Binding a charged helical surface on a MazG-like protein

A site that mixes charged and nonpolar groups poses a double problem: a binder must cover the nonpolar patches while offering partners to the polar groups it takes away from water. Here the site is a largely helical surface of an NTP pyrophosphohydrolase MazG-like domain-containing protein, and the binder is a 63-residue miniprotein with three helices. Every structure and outcome below comes from prediction, and none has been measured.

Target sequence: MTIISNKKVDMVNEPPHYQFGKFSARMIIELVGKTYKSASVFYHVGNALKYLMRAPRKNGLEDLKKAKQSVEFAIENWEAKSMNNTLDQLVEQVQQWSIDKDLHNGNSDRQALKFYEEAGEVASALSRGKMDALKDGIGDTVVTLIILAQQHDMTLQECLQYAYDEIKGRKGRTINGTFIKESDLNG

Starting binder: MADPEETPEERRFLYRVIGVAAEYAATGDRRVKRRLRRLRRRYYEEFFAALGLEEEYERIFGW

Predicted complex (target, then binder):
């Protein structure tokens, strides 16, 4: 009677519900994790993977339900992160900050002073190789342009769209390092 | 909250400051930045502090 020998193999080694030939659930989850950029999203994805991999060997249907809930949490975190990180959301947050400080109603000549100063910080950061200062300068310069647009009843997005519509269909050629539009070649 | 008065004198001085700021934008030169700071201080003193508008200056420029 050899049934006892099978029980010894299961009980002595690592729990078999996490083993898949020479791979463990931990190894599989770690490899998948290398493709994710968000720790909060991957925490829930990793839990879902754990439950899916062990379900036939441990808790059955209950583990499938737990995996479903874990996926729902991952989706919630993905959507929240996307909303928090979108350019549109950042622009809206800056616009609201400007409204809260009453900057959106300000004098745009004075706002132009801020713009040139922030552009100066960009040039300074570039010449000195200071990457943190460069990041700050680029961001602050964009903030000045958002406020300037608000002062003239425009959004940054509509200004970018206006410029891109021009650029995306542009024809022309580069002459002596300067791009010259096709319309300017005949004039 | 009161906005600063926008006079021809203020606008002329402001564009002197903008001119130095534009030179700073073109060069990133620390000597130009020092001149800009001095001219900003005069602009603040003449058109904000002298008129009791220190809070307005900080609101507009202090971010």
């Amino acid at each position: 009677m050899t049934i006892i020998s099978n029980k010894k193999v299961d009980m002595v080694n690592e729990p078999p519900h996490y083993q898949f030939g020479k791979f463990s659930a931990r190894m599989i989850i770690e490899l998948v994790g290398k493709t994710y950029k968000s720790a909060s999203v991957f925490y829930h994805v990793g839990n879902a993977l754990k439950y899916l991999m062990r379900a036939p060997r441990k808790n059955g249907l209950e583990d499938l339900k737990k995996a479903k809930q874990s996926v729902e949490f991952a989706i919630e975190n993905w959507e929240a992160k996307s909303m928090n990180n979108t350019l549109d959301q950042l622009v809206e947050q800056v616009q609201q900050w400007s409204i809260d400080k009453d900057l959106h109603n300000g004098n745009s000549d004075r706002q132009a002073l801020k713009f040139y100063e922030e552009a100066g910080e960009v040039a300074s950061a570039l010449s000195r190789g200071k990457m943190d200062a460069l990041k700050d300068g680029i961001g602050d310069t964009v903030v000045t342009l958002i406020i300037l647009a608000q002062q003239h009843d425009m959004t940054l997005q509509e200004c970018l769209q206006y410029a891109y519509d021009e650029i995306k269909g542009r024809k022309g050629r580069t002459i002596n390092g300067t791009f010259i539009k096709e319309s300017d070649l005949n004039g | 909250m009161a906005d600063p008065e926008e006079t021809p004198e203020e606008r002329r001085f402001l564009y002197r400051v903008i001119g130095v700021a534009a030179e700073y934008a073109a060069t990133g030169d620390r000597r130009v930045k020092r001149r800009l700071r001095r001219l900003r201080r005069r602009y603040y003193e003449e058109f904000f502090a002298a008129l009791g508008l220190e809070e307005e200056y900080e609101r507009i420029f202090g971010w």

In the starting model, the binder's first helix lies along the target from D109 to S124, crossing L113 and Y116. Its second helix presents basic side chains to target E117 and E121, and its C-terminal W63 rests against target W97, K114, V143, T144 and I147. Each trial mutates the parent, meaning the best design so far, and is judged against it.

Trial 1. The R59N variant is a keeper, predicted to bind the target better. In the binder's third helix, R59 hydrogen-bonds to the backbone of target D102, whereas N59 bonds to target K101. A short, neutral amide plausibly suits the neighborhood of a lysine better than a long, positive side chain does. Nearby, binder F61 gains a backbone hydrogen bond to target K114, although F61 and W63 both give up some packing. R59N is carried forward.

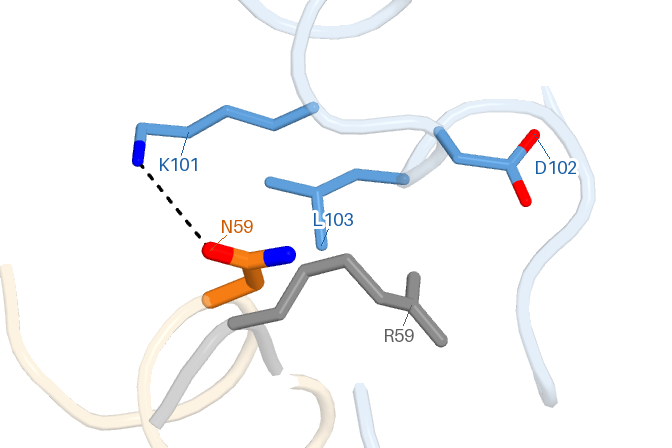
R59N beside target K101, D102 and L103, with the old side chain gray, the new one orange and target residues blue. Only one of the repeated predictions is pictured each time, with dashes for its possible hydrogen bonds; the text follows the consensus of the predictions, so the two can differ.

Trial 2. Following G28T/K33H, predicted binding is sharply reduced. The variant has no reliable docked structure. In the parent, loop residue G28 grazes target G120, A123 and S124, while K33, in the second helix, forms a salt bridge with target E121. Threonine could crowd the site or strain the loop, and histidine could weaken the ion pair, but this trial cannot separate the two.

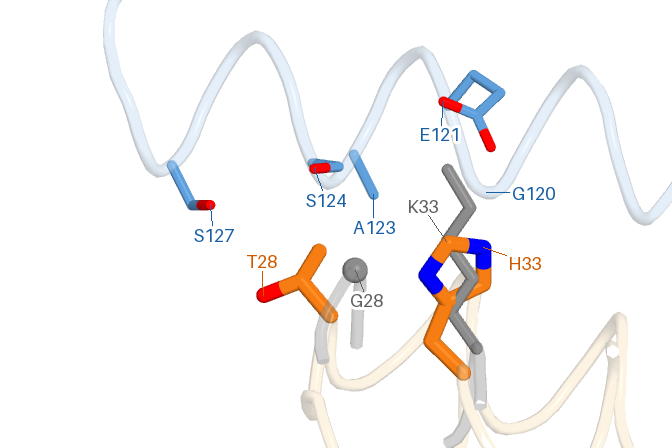
G28T/K33H, overlaid on the parent's pose, near target G120, E121, A123, S124 and S127.

Trial 3. The predicted affinity conferred by Y24R falls far below the parent's. Y24, in the binder's first helix, lies against target G120 and E121 and hydrogen-bonds to the latter. With arginine, no dependable binding mode emerges, even though its charge complements E121. Glycine leaves a helix surface exposed, and a flat ring probably covers that surface better than a flexible chain can.

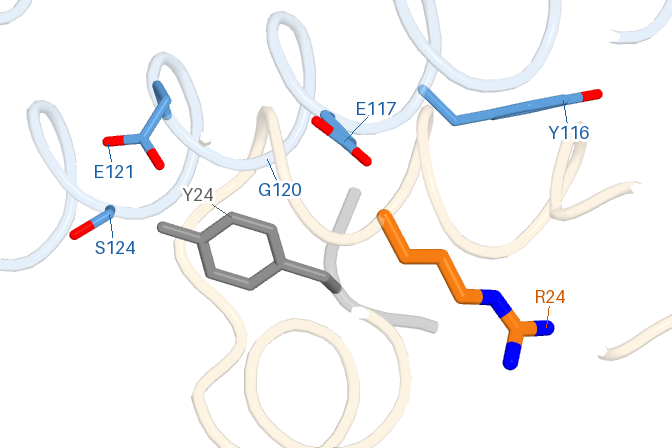
Y24R, overlaid on the parent's pose, with target Y116, E117, G120, E121 and S124.

Trial 4. The N59W variant is dropped, as it is predicted to bind much worse. The hydrogen bond from N59 to target K101 disappears, and the tryptophan only brushes target L103. The bulky indole thus appears to sacrifice a polar contact without finding a nonpolar surface to compensate.

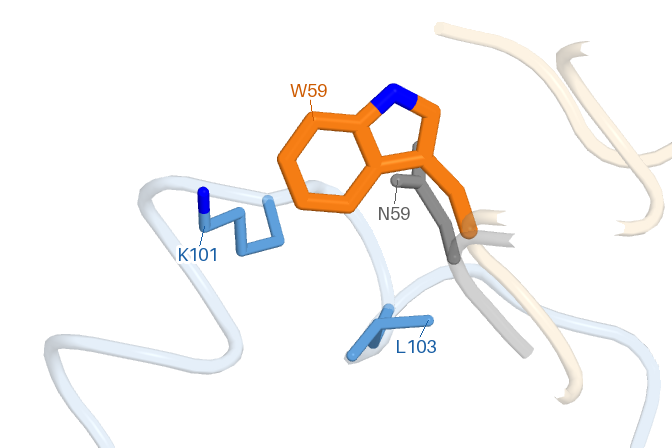
N59W beside target K101 and L103.

Trial 5. Following A22Q, predicted binding is greatly enhanced. A22, in the first helix, rests against target Y116. Glutamine preserves that contact and adds a hydrogen bond to the same residue, while neighboring binder A21 loses its hold on it. Tyrosine offers both a ring and a hydroxyl, and the gain likely arises because glutamine can engage nonpolar and polar features together. A22Q joins the parent.

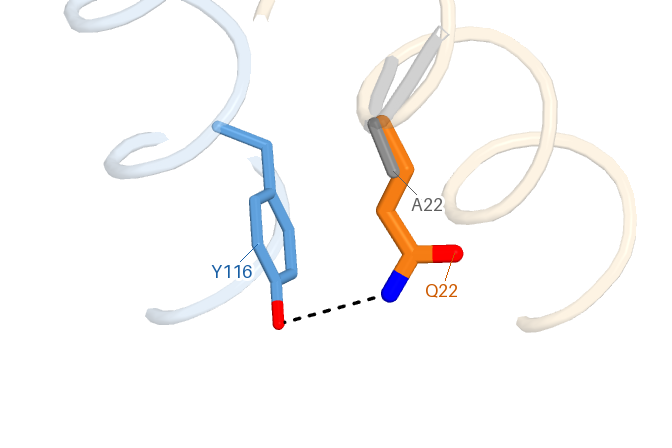
A22Q beside target Y116.

Trial 6. The predicted affinity conferred by E6Q/A50P exceeds the parent's. In the N-terminal loop, E6 hydrogen-bonds to target N107, whereas Q6 merely skims N107, D109 and R110. Position 50, assigned to the second helix, makes no lasting target contact as either residue. Binder A21 regains target Y116, and I18 loses target D109. These contacts do not explain the gain. Removing a charge near D109 or stiffening the backbone might help, but neither mutation can be credited alone, and both are carried forward.

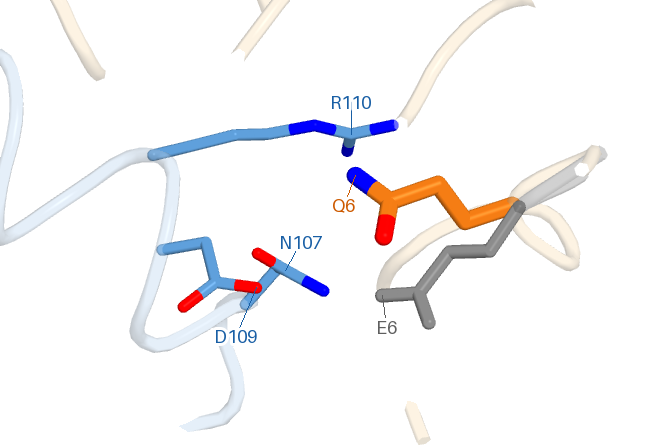
E6Q near target N107, D109 and R110.

Trial 7. The L14Y variant is set aside, with weaker predicted binding. From the first helix, L14 nestles against target D109, R110 and L113. Tyrosine retains only D109, adding a hydrogen bond to its backbone. Binder Y15 and A21 lose their contacts with target D109 and Y116, respectively, while new ones form elsewhere, including a salt bridge from binder E56 to target R110. The larger ring seems to disturb a close fit that the added bonds cannot make up for.

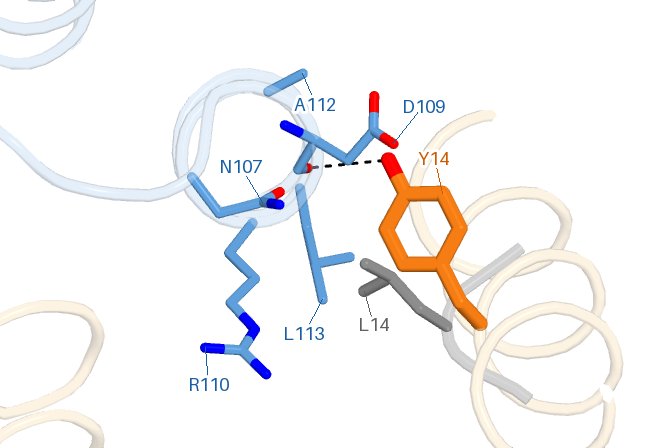
L14Y among target N107, D109, R110, A112 and L113.

Trial 8. Following Y43P/N59Q, predicted binding is severely reduced. No trustworthy pose is obtained. In the parent, Y43 hydrogen-bonds to target R110, and N59 lies against target K101 and bonds to its backbone. Proline removes the phenol and may disrupt the second helix, since it lacks a backbone NH. Glutamine extends the amide at position 59 by a methylene and may misplace it. Either or both could be responsible.

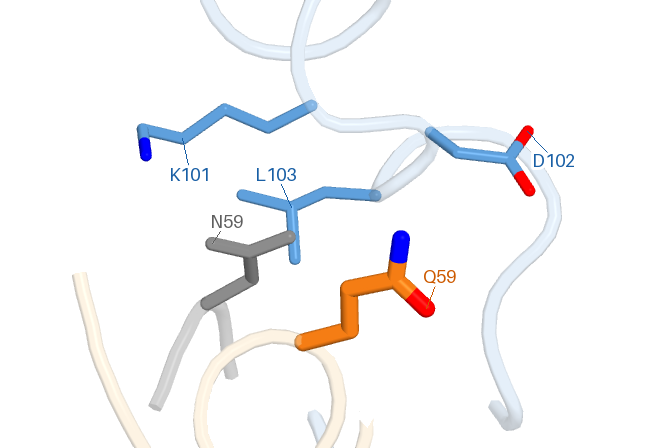
N59Q beside target K101, D102 and L103.

Trial 9. The predicted affinity conferred by A2L roughly equals the parent's. Near the binder's N-terminus, A2 makes glancing contact with target D102 and N105, and leucine only grazes N105. Binder D3 also slips off target N107. This polar rim seems to offer a larger hydrocarbon little to bury itself against, and the parent stands.

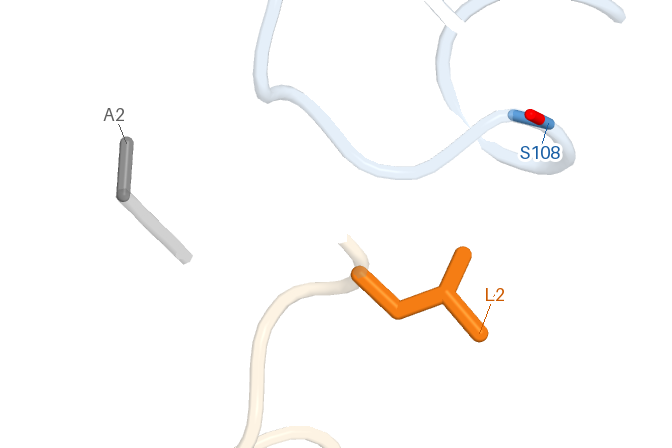
A2L near target S108, with the parent laid onto the variant's pose.

Trial 10. The M1N/Y15N variant brings no clear gain or loss in predicted binding. The first residue hardly reaches target N105 in either form. In the first helix, Y15 packs against and hydrogen-bonds to target D109, whereas N15 has no persistent partner. Binder I18 now touches D109 and may partly compensate. The Y15 contact looks dispensable, at least in this pairing, and neither mutation is kept.

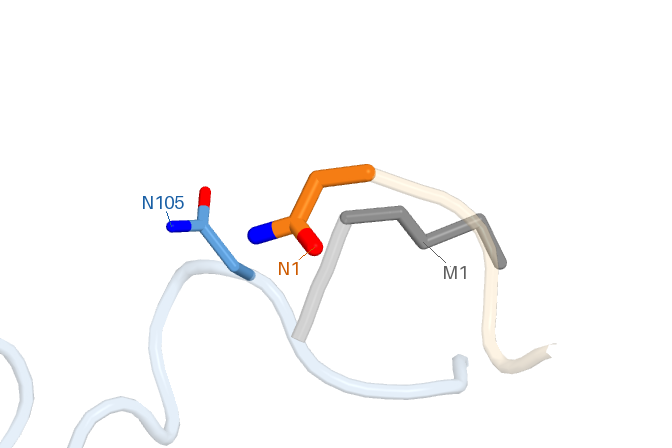
M1N near target N105.

Trial 11. Following D3Q, predicted binding is essentially unaltered. Loop residue D3 touches target N107 and forms a salt bridge with R110. Glutamine instead hydrogen-bonds to R110 and the N107 backbone and lies against target G106. The backbones of binder A2 and P4 also bond to target D102 and R110, respectively. Exchanging an ion pair for neutral bonds appears to be an even trade here, so D3 stays.

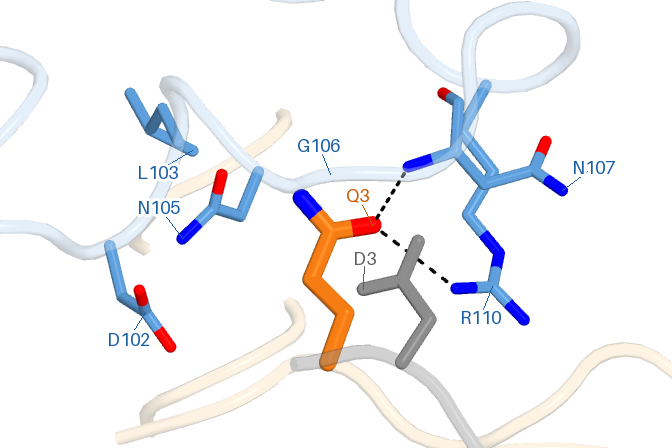
D3Q with target D102, L103, N105, G106, N107 and R110.

Trial 12. The predicted affinity conferred by A2S is about the same as the parent's. Where alanine only skims the target, serine makes a hydrogen bond to target D102 through its backbone, and binder P4 gains contact with target R110. Bonds made by an exposed tail compete with water, which may be why they add so little. The mutation is not retained.

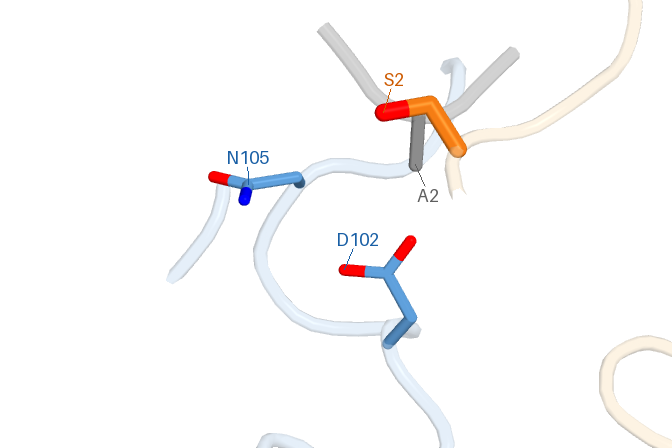
A2S beside target D102 and N105.

Trial 13. The Y24N variant is discarded, being predicted to bind far worse. Y24 covers target G120, E121 and S124 and hydrogen-bonds to E121, but asparagine maintains none of these contacts. Binder A21 and A25 lose their packing against target Y116 and A119, and D3 leaves target N107. Together with Y24R, this suggests that polarity alone is insufficient and that the ring helps seat this end of the helix.

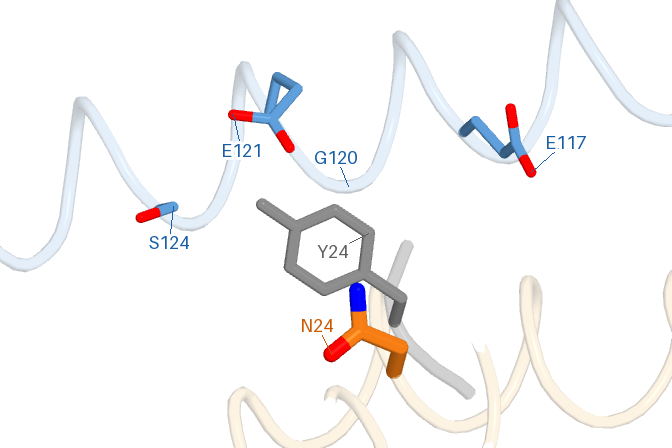
Y24N with target E117, G120, E121 and S124.

Trial 14. Following K33H, predicted binding is little changed. The salt bridge to target E121 becomes a hydrogen bond, and binder R30 no longer sits close to the like-charged target R128. A polar partner for E121 therefore seems adequate here. The result points to G28T, alone or in combination, as the likelier cause of the loss in trial 2, although the parent has since changed. K33 stays.

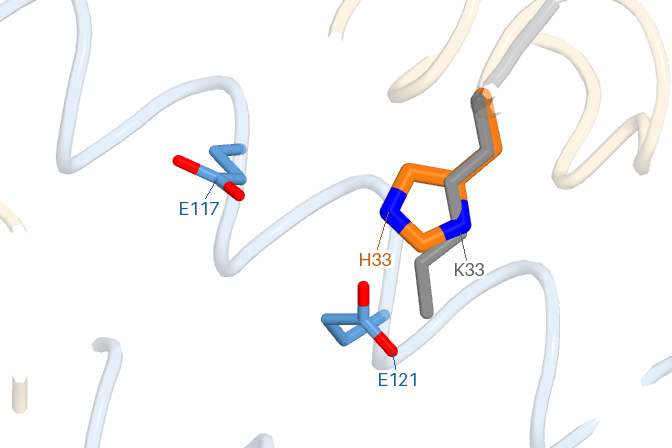
K33H beside target E117 and E121.

Trial 15. The predicted affinity conferred by Q6P is on a par with the parent's. Proline settles against target N107 and R110, which glutamine only brushes. Binder A2, P4 and E5 gain hydrogen bonds, while D3 loses its contact with target N107. Once more the N-terminal loop rearranges its contacts without evident benefit, and Q6 remains.

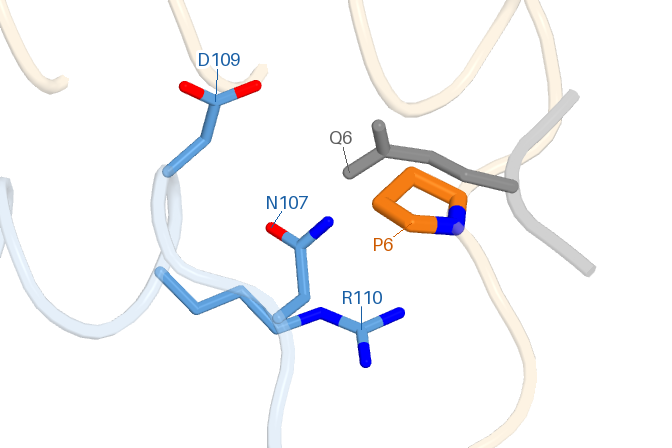
Q6P near target N107, D109 and R110.

Trial 16. The A2V/F61L variant is rejected for its poorer predicted binding. Valine has no stable target contact, and binder D3 loses target N107. In the third helix, L61 preserves the packing against target L113 and the backbone hydrogen bond to K114, and adds packing against K114. The contacts do not account for the decline. Since position 2 tolerates leucine and serine, loss of the F61 ring is the likelier cause, though it is not tested alone.

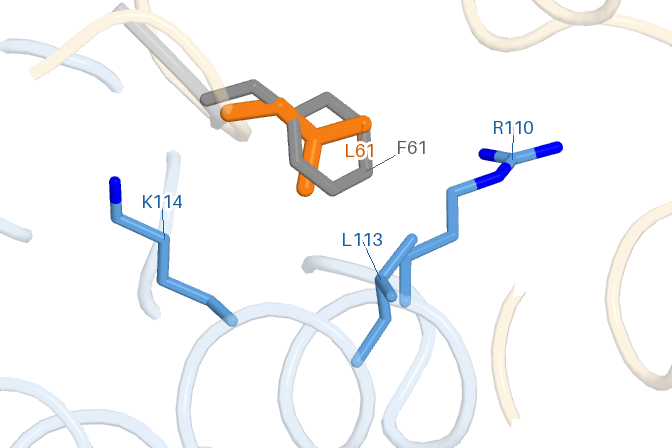
F61L with target R110, L113 and K114.

The best design is the one from trial 6, carrying E6Q/A22Q/A50P/R59N. It is predicted to bind far better than the starting binder, and its interface is modelled with confidence.

Final binder: MADPEQTPEERRFLYRVIGVAQEYAATGDRRVKRRLRRLRRRYYEEFFAPLGLEEEYENIFGW

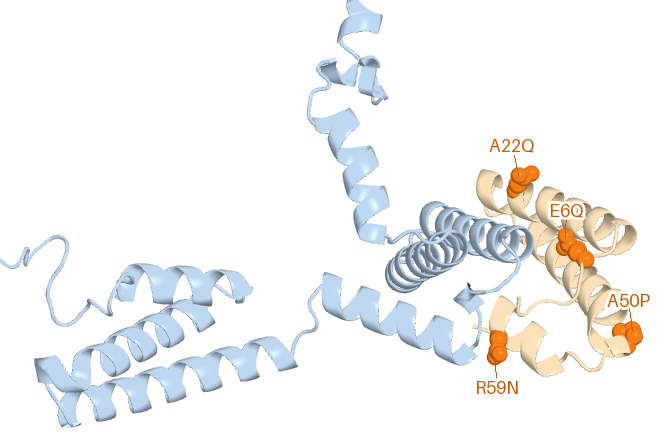
The final complex, with the target pale blue, the binder pale orange and side chains that differ from the start as orange spheres.

For this target, the predictions favor a helix that fits closely along the stretch from D109 to S124. Binder position 14 prefers leucine to tyrosine against target D109, R110 and L113. Position 22 benefits from a glutamine that both packs against and bonds to target Y116. Position 24 calls for tyrosine's ring and hydroxyl over target G120 and E121. On the third helix, the compact amide of N59 suits target K101, and an aromatic residue at 61 is the safer choice.

Other contacts persist in the models but are not tested by mutation. Binder V17, I18 and A25 supply nonpolar packing, W63 lodges beside target W97 and V143, and E10, R11 and R40 pair with target R110, D109 and E117, respectively. Position 33 accepts lysine or histidine opposite target E121.

The predictions argue against replacing the ring at binder position 24 with arginine or asparagine and against bulk at 14 or 59. More tentatively, they argue against threonine at 28 and proline at 43. E6Q and A50P are supported only as a pair, and extra contacts from the N-terminal tail bring no predicted reward.